# Fitting a Two-Helix Minibinder to the Flagellar Protein FlgN

The surface covered here is a long helical face on FlgN, a flagellar protein from a marine metagenome. Its middle is mostly greasy, lined with leucine, methionine and tyrosine side chains. Acidic residues gather toward one end, and basic residues toward the other. FlgN is known as a chaperone that helps export parts of the flagellum.

The binder is an 82-residue minibinder whose two helices lie along this face. Each variant below is compared with the baseline, meaning the best design so far. All structures and outcomes are computed, and no experiment has yet checked any of them.

Target sequence, FlgN: MEQLEFDFITTEEEQTHYIRLLLLGYDILKEYADYEKELDYVCRMIKAYEDEIKDCQSDIKEFSQTDNNVIDFRRDLIREVCTLHIELANRKIISLVEQESNLLSKMENLNLNMMNKIKVGLNESLNTVRLNKGIEPKIYTGLSVAQG

Starting binder sequence, the first baseline: MPRSRSERSRERRRRIRKRYGEELKKIIEDFLEDVEELVEELEEGGDADAARRVFRAAIALADPIINLMKALFPIFDDDDDD

Predicted structure:
């Protein structure tokens, strides 16, 4: 944000108010972008573990089709190891899915009430100009209760 | 056939992104429309200096938010959906 001067504002207090509104808007947008980045990471990790599970399942199938009796001990060990890897990957996926749901909930609750506060602030700034110029304040009819 | 968790999550994410983008865009559009009305009223009342100041302040207030939204959320670019 390079320069924030409000020529229609005649006091430093009013200028500070508008600067706070702008900074609040930037904070909301930044927080949303940060959640998007975290969500991208979580989704990639889920995909990676899902692919690991598929690889383990393919390995179990491949080694289970061997007919050599001497290989039977190695086949059982490989099956046990792959089964453990699948179980651990599934535990990781469960945790990451919970993370994903929490991030989505935070994004939904990142808070249209804050955006409504910005809207109210902008409306009040224009009505301040109206009052200073002897113009009747505008009545804003749309109360936003933008809660999903 | 029920949608997978991944598909439901991506759709929920897209709805959240679209809703936020539309709400912010509407707030800015409504503000700029109100500014236009006020500028016209000030000009008709003979206060061209106030009209000019309100117009410049509106651009100073809205422009950085719009540019930041374009950089962070491609919702101002209707052809860009991920």
């Amino acid at each position: 944000m390079e320069q924030l001067e409000f020529d229609f504002i005649t006091t430093e207090e009013e200028q500070t108010h508008y600067i706070r509104l702008l900074l609040l808007g930037y904070d909301i947008l930044k927080e949303y972008a940060d959640y998007e980045k975290e969500l991208d990471y979580v989704c990639r990790m889920i995909k990676a573990y899902e692919d690991e599970i598929k690889d383990c399942q393919s390995d179990i199938k491949e080694f289970s089709q061997t007919d050599n009796n001497v290989i039977d001990f190695r086949r059982d060990l490989i099956r046990e190891v792959c089964t453990l890897h699948i179980e651990l990957a599934n535990r990781k996926i469960i945790s990451l899915v919970e993370q994903e749901s929490n991030l989505l909930s935070k994004m939904e609750n990142l808070n249209l009430n804050m955006m409504n506060k910005i809207k109210v602030g902008l409306n009040e700034s224009l009505n301040t100009v109206r009052l200073n110029k002897g113009i009747e304040p505008k009545i804003y009819t749309g109360l936003s209760v933008a809660q999903g | 056939m029920p949608r997978s968790r991944s598909e439901r999550s991506r759709e929920r994410r897209r709805r959240i992104r679209k809703r936020y983008g539309e709400e912010l865009k509407k707030i800015i559009e409504d503000f700029l429309e109100d500014v236009e009305e006020l500028v016209e009223e000030l000009e008709e009342g003979g206060d061209a200096d106030a009209a000019r100041r309100v117009f410049r302040a509106a651009i100073a207030l809205a422009d950085p938010i719009i540019n930041l939204m374009k950089a962070l959320f491609p919702i101002f670019d209707d052809d860009d959906d991920d």

In the starting model, binder helix 1 runs from the acidic end, near target Glu36, Asp40, Glu100 and Glu108, to the basic end, near target Arg130, Lys133 and Lys138. Helix 2 leans on target leucines such as Leu22 and Leu29.

## 1. Tyr20 to Phe

Position 20 is in the middle of binder helix 1. What happens when its ring loses the hydroxyl group?

Prediction: this variant is superior by the score, and Phe20 joins the baseline. The old Tyr20 packs on target Leu112 and Met115; Phe20 keeps Met115 and touches Asn111 instead of Leu112. A likely reason is that a ring without a polar group suits these largely nonpolar surroundings.

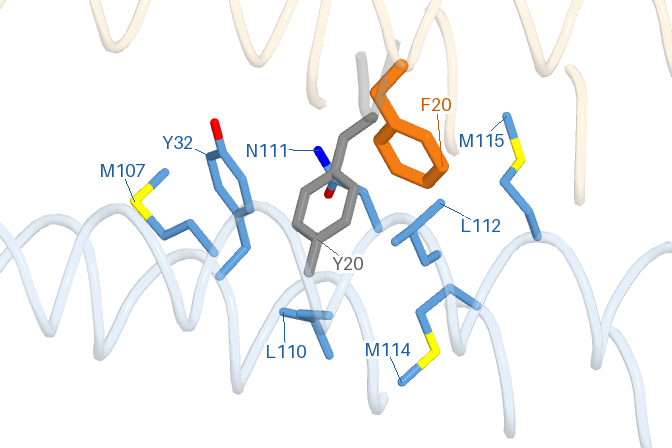
Close-up of Tyr20 to Phe, with the old side chain gray, the new one orange, and target residues Tyr32, Met107, Leu110, Asn111, Leu112, Met114 and Met115 blue. Only one of the repeated predictions is pictured each time, with dashes for its possible hydrogen bonds; the text follows the consensus of the predictions, so the two can differ.

## 2. Phe31 to Asn

Further along helix 1 is Phe31. Can a small polar side chain take its place?

Prediction: the Asn31 variant is a poorer predicted binder, so the baseline keeps Phe31. The phenyl ring packs on target Leu122 and Leu126, whereas Asn31 reaches only Leu122. Polar asparagine probably offers this greasy patch too little nonpolar surface. New contacts near the start of the helix, including a hydrogen bond from binder Arg12 to target Ser105, do not make up for it.

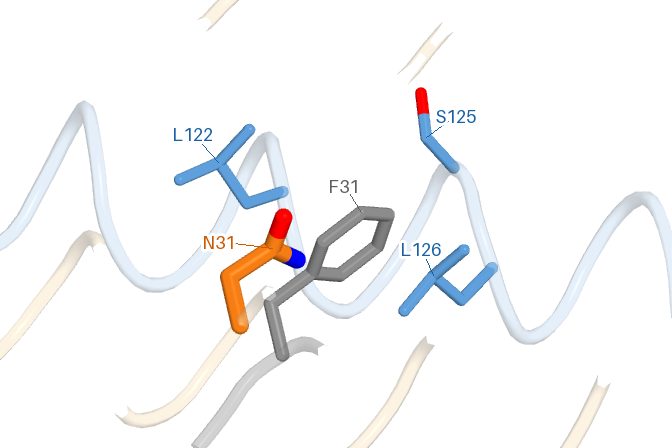
Close-up of Phe31 to Asn beside target residues Leu122, Ser125 and Leu126.

## 3. Arg12 to Met, Ile16 to Trp and Ile27 to Leu

Three edits on helix 1 arrive together, all giving nonpolar side chains. How does the set fare?

Prediction: by the score, the set is inferior to the baseline, which stays unchanged. Met12 still packs on target Leu104. Trp16 spreads over target Tyr32, Met107, Glu108 and Asn111, where Ile16 touches only Glu108. Leu27 keeps Met115 and Lys119 and adds Ile118. More contacts come with a worse result, and the contacts do not show which edit is to blame.

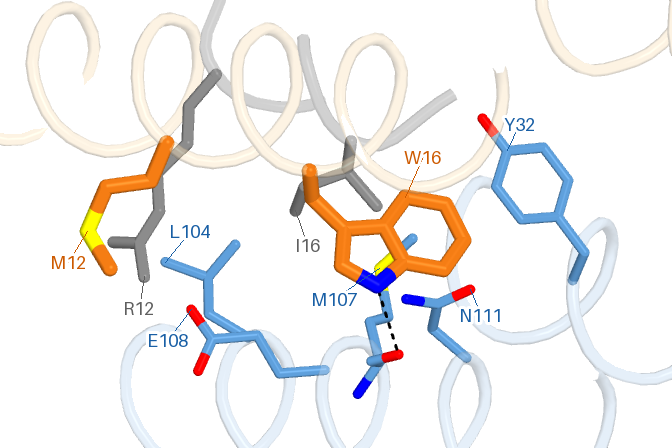
Close-up of Arg12 to Met and Ile16 to Trp, with target residues Tyr32, Leu104, Met107, Glu108 and Asn111.

## 4. Ser9 to Asn

Ser9 is near the start of helix 1, at the acidic end of the site. Does a longer polar side chain help?

Prediction: predicted binding is essentially unchanged, and Ser9 stays. Serine makes a hydrogen bond to target Glu100. Asparagine keeps that bond, adds one to Ser101 and packs on Leu104, but the modelled pose shifts. Binder Arg5 loses Ile46, and binder Glu23 loses Met115. Gains and losses may simply offset each other.

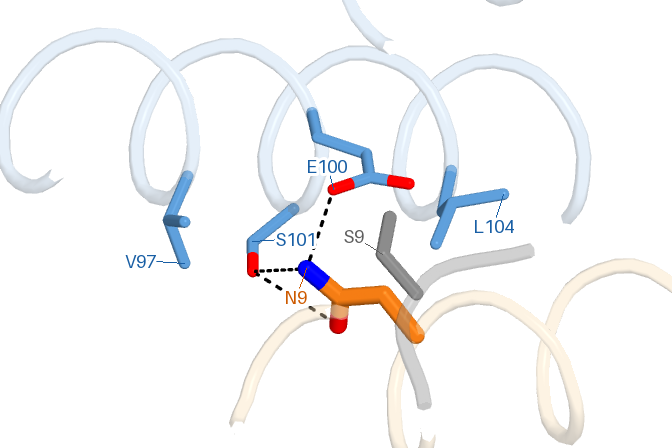
Close-up of Ser9 to Asn, with the old binder laid onto the new pose and target residues Val97, Glu100, Ser101 and Leu104 shown.

## 5. Ile27 to Met

This edit tests position 27, in the second half of helix 1, on its own. Does a longer, more flexible nonpolar side chain matter?

Prediction: the variant scores about level with the baseline, which keeps Ile27. Isoleucine packs on target Met115 and Lys119; methionine holds both and adds Ile118. Both side chains are nonpolar and of similar size, which probably explains the tie.

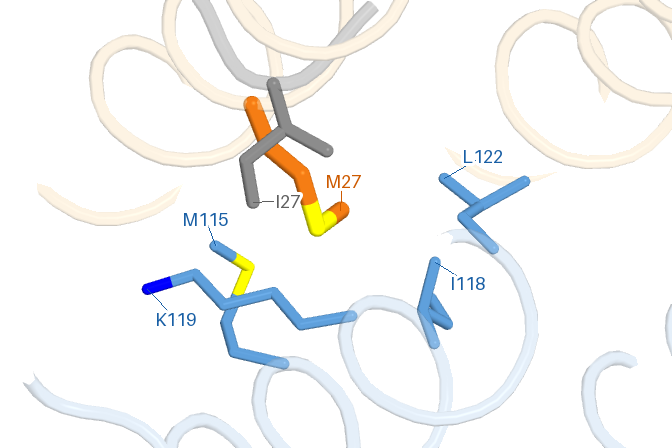
Close-up of Ile27 to Met near target residues Met115, Ile118, Lys119 and Leu122.

## 6. Leu72 to Met

Leu72 is toward the end of helix 2. Is methionine an equal substitute?

Prediction: there is no clear change by the score, and Leu72 remains. Leucine touches target Leu29 and Tyr32, while Met72 keeps only Tyr32. The nonpolar character is preserved, and the lost leucine contact seems to cost little.

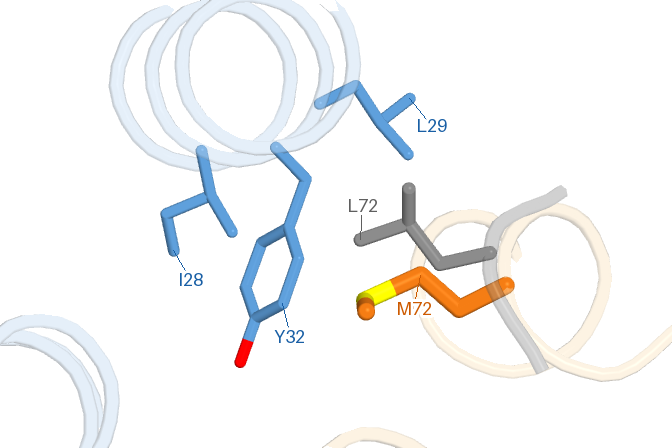
Close-up of Leu72 to Met with target residues Ile28, Leu29 and Tyr32.

## 7. Ile65 to Ala

Ile65 is in the middle of helix 2. What if most of its side chain is removed?

Prediction: predicted binding is reduced, so Ile65 stays in the baseline. Isoleucine packs on target Ile118 and Leu122, but the short Ala65 holds no steady contact with the target. The likely cause is lost nonpolar surface: alanine is too small to fill the space.

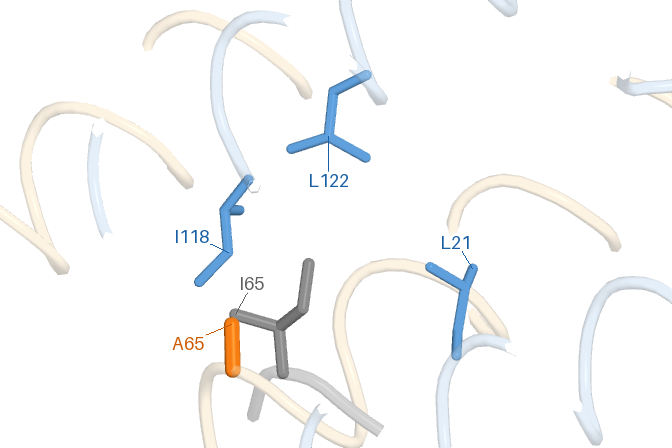
Close-up of Ile65 to Ala with target residues Leu21, Ile118 and Leu122.

## 8. Leu68 to Asp

One helical turn beyond position 65 is Leu68. Can it become a charged residue?

Prediction: the variant ranks about the same as the baseline, which retains Leu68. Leucine packs on target Ile28 and Leu29, whereas Asp68 only grazes Tyr26 and Leu29. Binder Pro64 also loses Tyr18 and Leu21. A penalty would be easy to expect, so the contacts do not explain this tie.

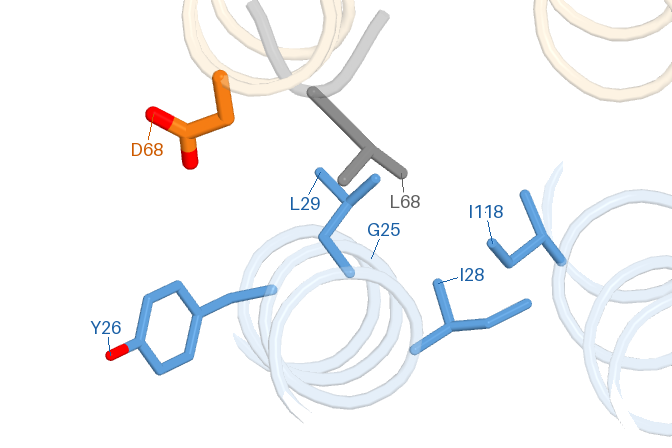
Close-up of Leu68 to Asp with target residues Gly25, Tyr26, Ile28, Leu29 and Ile118.

## 9. Arg13 to Trp

Arg13 faces the acidic end of the target. What happens if its charge is exchanged for a large aromatic ring?

Prediction: the score barely separates the two, and Arg13 stays. Arginine forms salt bridges with target Glu36 and Asp40 and packs on Leu39. Tryptophan gives up the salt bridges, keeps Leu39, and packs on Glu36 and Met107. Broad aromatic packing may roughly repay the lost charge pairing.

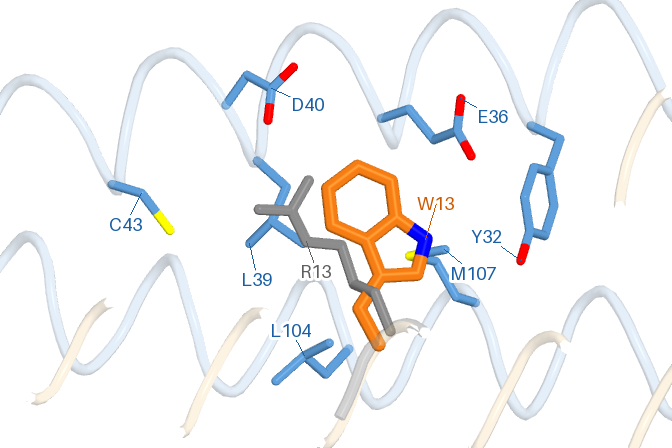
Close-up of Arg13 to Trp with target residues Tyr32, Glu36, Leu39, Asp40, Cys43, Leu104 and Met107.

## 10. Asp49 to Glu

Asp49 is at the start of helix 2. Does lengthening this acid alter anything?

Prediction: predicted binding is unchanged, and the baseline keeps Asp49. Neither the aspartate nor the glutamate has a steady contact with the target. With the same charge and no partner, a flat result is unsurprising.

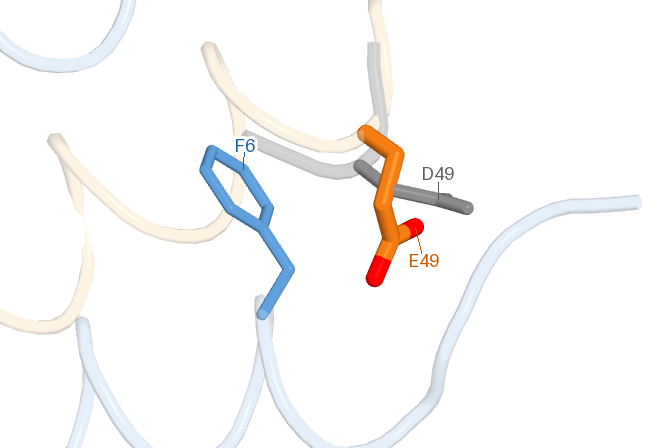
Close-up of Asp49 to Glu with target residue Phe6.

## 11. Glu37 to Asp

Glu37 is near the basic end of the site. Does the shorter acid serve as well?

Prediction: this variant is neither better nor worse by the score, and Glu37 remains. Glutamate forms a salt bridge with target Lys138; aspartate, one carbon shorter, has no steady contact. That single charge pair appears to add little to the predicted binding.

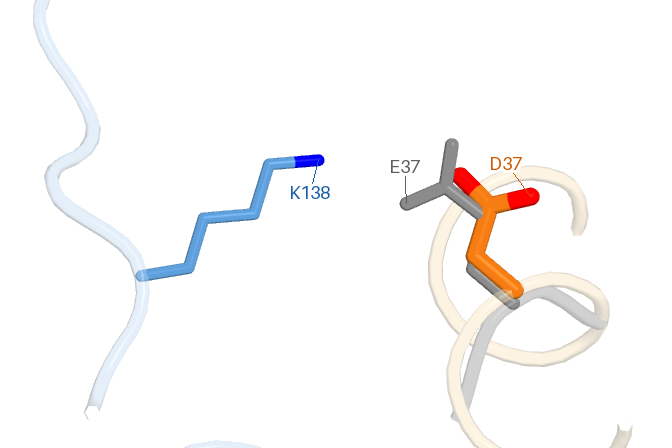
Close-up of Glu37 to Asp with target residue Lys138.

## 12. Phe20 to Met, Ile27 to Phe and Asp34 to Glu

Three helix 1 positions change at once, including the recently edited position 20. Does the new combination hold?

Prediction: it is a far poorer predicted binder, and none of the edits is kept. Met20 swaps target Asn111 and Met115 for Tyr32 and Leu112. Phe27 keeps Met115 and Lys119. Glu34 retains Lys138 and Tyr140 but loses Leu126 and the salt bridge with Arg130. The pose also shifts, so the large drop cannot be pinned on one edit.

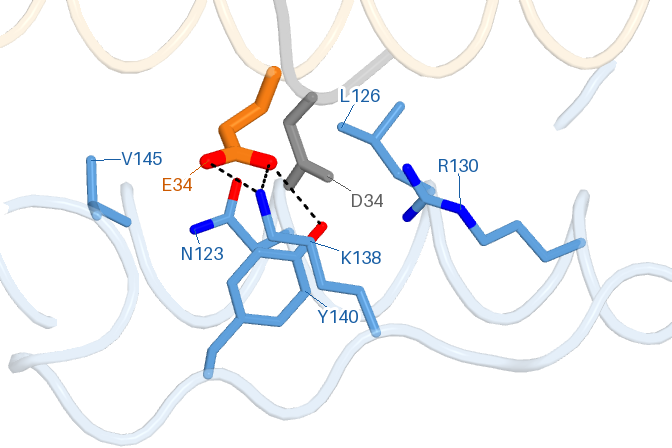
Close-up of Asp34 to Glu with target residues Asn123, Leu126, Arg130, Lys138, Tyr140 and Val145.

## 13. Ile27 to Pro, Pro64 to Arg and Phe76 to Met

This set puts a proline within helix 1 and removes one from helix 2, with a third edit near the end of helix 2. What is the net effect?

Prediction: the combination is inferior by the score, and the baseline is untouched. Pro27 keeps target Lys119 but loses Met115. Arg64 gains a salt bridge with Glu2 and keeps Tyr18, yet gives up Leu21 and Leu22. Position 76 has no steady contact either way. Proline tends to disturb a helix, which may contribute, but the edits are not separated.

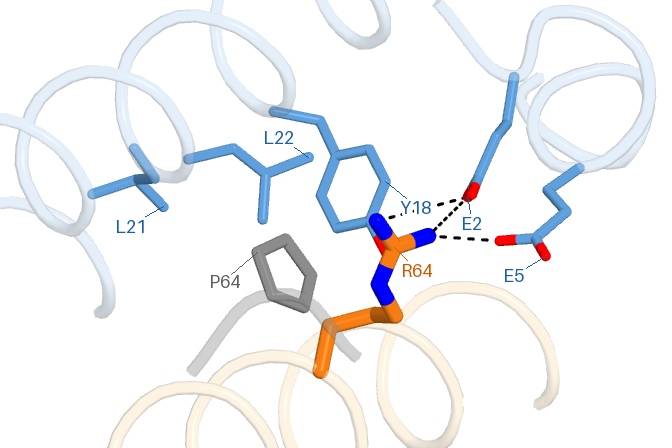
Close-up of Pro64 to Arg with target residues Glu2, Glu5, Tyr18, Leu21 and Leu22.

## 14. Arg5 to Phe

Arg5 is at the start of helix 1. What does an aromatic ring do there in place of a positive charge?

Prediction: the variant is a better predicted binder, and Phe5 enters the baseline. Arg5 packs only on target Ile46, while Phe5 packs on Cys43, Ile46, Val97 and Glu100. Nearby, binder Arg12 gains a salt bridge with Glu100. The nonpolar ring probably suits this mostly nonpolar pocket better than a charged chain.

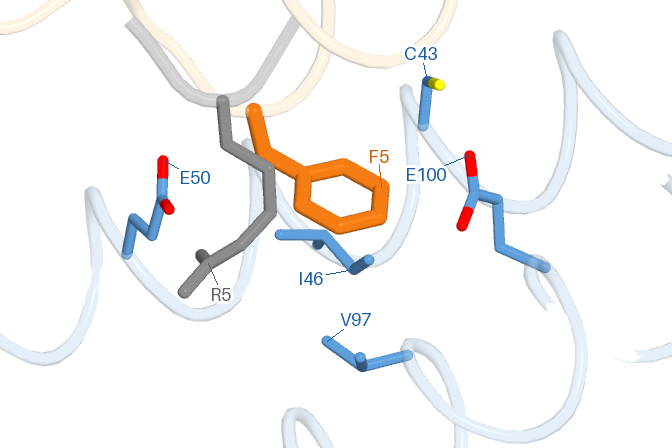
Close-up of Arg5 to Phe with target residues Cys43, Ile46, Glu50, Val97 and Glu100.

## 15. Arg17 to Tyr, Gly21 to Leu and Ala50 to Glu

Two edits fall on helix 1 and one on helix 2. How do they perform as a group?

Prediction: predicted binding is improved, and all three edits are carried forward. Arg17 packs on target Tyr32 and has a salt bridge with Glu36; Tyr17 keeps Tyr32, adds Met107 and makes a hydrogen bond to Glu36. Position 21 has no steady target contact before or after. Position 50 packs on Lys133 in both forms. The visible gain is at Tyr17, but this variant alone cannot assign the credit.

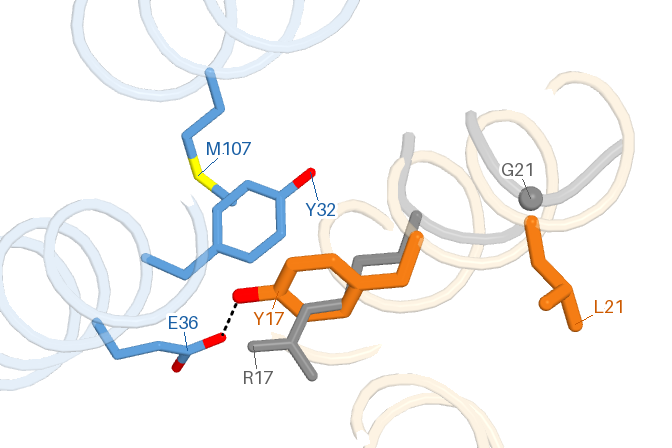
Close-up of Arg17 to Tyr and Gly21 to Leu with target residues Tyr32, Glu36 and Met107.

## 16. Tyr17 to Arg

Position 17 now returns to arginine while Leu21 and Glu50 stay. Does the tyrosine matter by itself?

Prediction: the reversal is inferior by the score, so Tyr17 stays. Arg17 regains the salt bridge with target Glu36 but loses the packing on Tyr32 and Met107. Binder Phe5 also loses Cys43 and Glu100. An aromatic side chain that can also hydrogen-bond seems to suit this mixed spot better than charge alone.

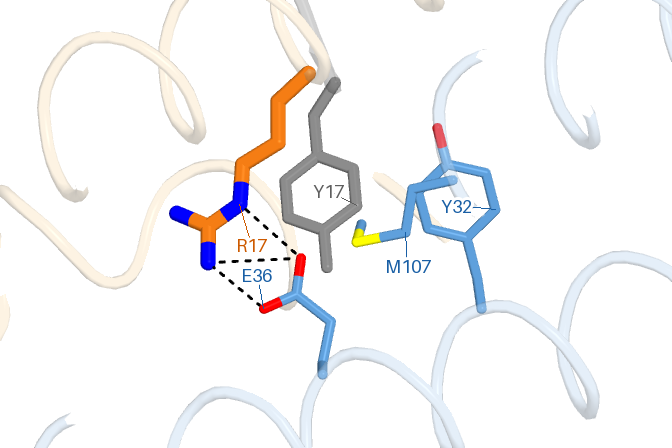
Close-up of Tyr17 to Arg with target residues Tyr32, Glu36 and Met107.

## 17. Glu41 to Arg

Glu41 is near the end of helix 1. What does reversing its charge do?

Prediction: the outcome is a near tie, and the baseline keeps Glu41. Both side chains pack on target Ile135, and neither forms a salt bridge with the target. The unchanged contact fits the unchanged score.

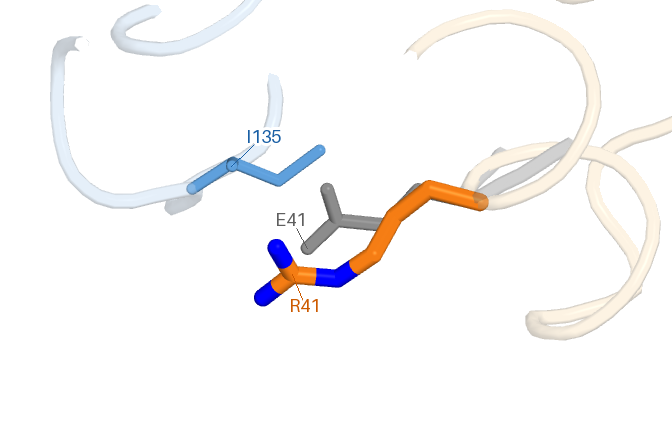
Close-up of Glu41 to Arg with target residue Ile135.

## 18. Ile16 to Ser, Val54 to Met and Ala57 to Arg

One edit on helix 1 joins two on helix 2. Can new contacts on one helix accompany a smaller side chain on the other?

Prediction: the set is far inferior by the score, and the baseline stands. Ser16 loses target Leu104 and Glu108, only brushing Asn111. Met54 keeps Val129 and adds Leu126, while Arg57 gains a salt bridge with Glu14. Binder Phe5 also loses Cys43, Ile46 and Glu100. Lost nonpolar packing on helix 1 may outweigh the gains, though the edits are not tested apart.

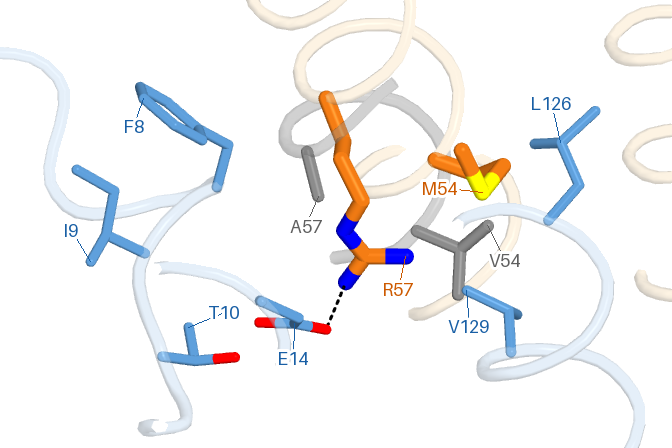
Close-up of Val54 to Met and Ala57 to Arg with target residues Phe8, Ile9, Thr10, Glu14, Leu126 and Val129.

## The best design

The overall best is the baseline formed at variant 15. It carries Phe5, Tyr17, Phe20, Leu21 and Glu50, and is far superior to the starting design by the score.

Final binder sequence: MPRSFSERSRERRRRIYKRFLEELKKIIEDFLEDVEELVEELEEGGDADEARRVFRAAIALADPIINLMKALFPIFDDDDDD

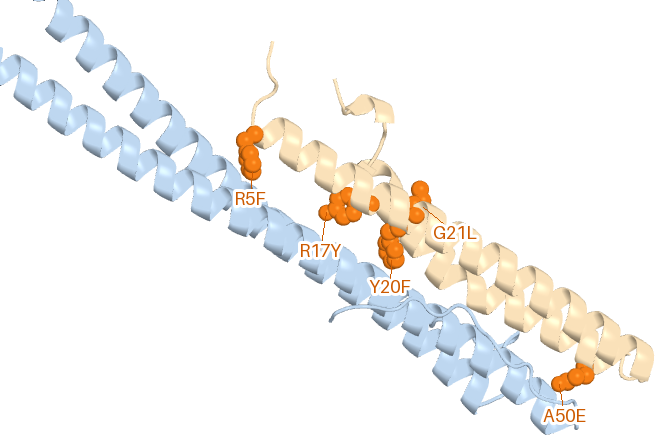
The whole final complex, with the target pale blue, the binder pale orange, and the side chains that differ from the start shown as orange spheres.

## What this target wants from a binder

The predictions favor a helix 1 that presents nonpolar and aromatic side chains to the target's greasy face. Phe5 suits the pocket around target Cys43, Ile46 and Val97. Tyr17 covers Tyr32 and Met107 while bonding to Glu36, and its value is supported by the single reversal to arginine. Phe20 is favored over tyrosine, and Phe31 over asparagine. On helix 2, Ile65 needs more bulk than alanine provides.

Some positions are more forgiving. Ile27 and Leu72 each tolerate methionine, and Arg13 can become tryptophan without a clear change. The salt bridge from Glu37 looks dispensable, and Glu41 accepts a reversed charge. Leu68 tolerates aspartate for reasons the contacts leave open, so it is weak evidence for placing charge in greasy areas generally.

The predictions advise against trimming Ile65 or putting a small polar residue at position 31. Caution also fits changes at Ile16, Asp34 and Pro64, and a proline at position 27, but these were seen only in losing combinations. Leu21 and Glu50 belong to a winning set, with their separate value unknown. Finally, extra contacts alone do not ensure a better predicted binder: what matters is whether the whole interface keeps its fit.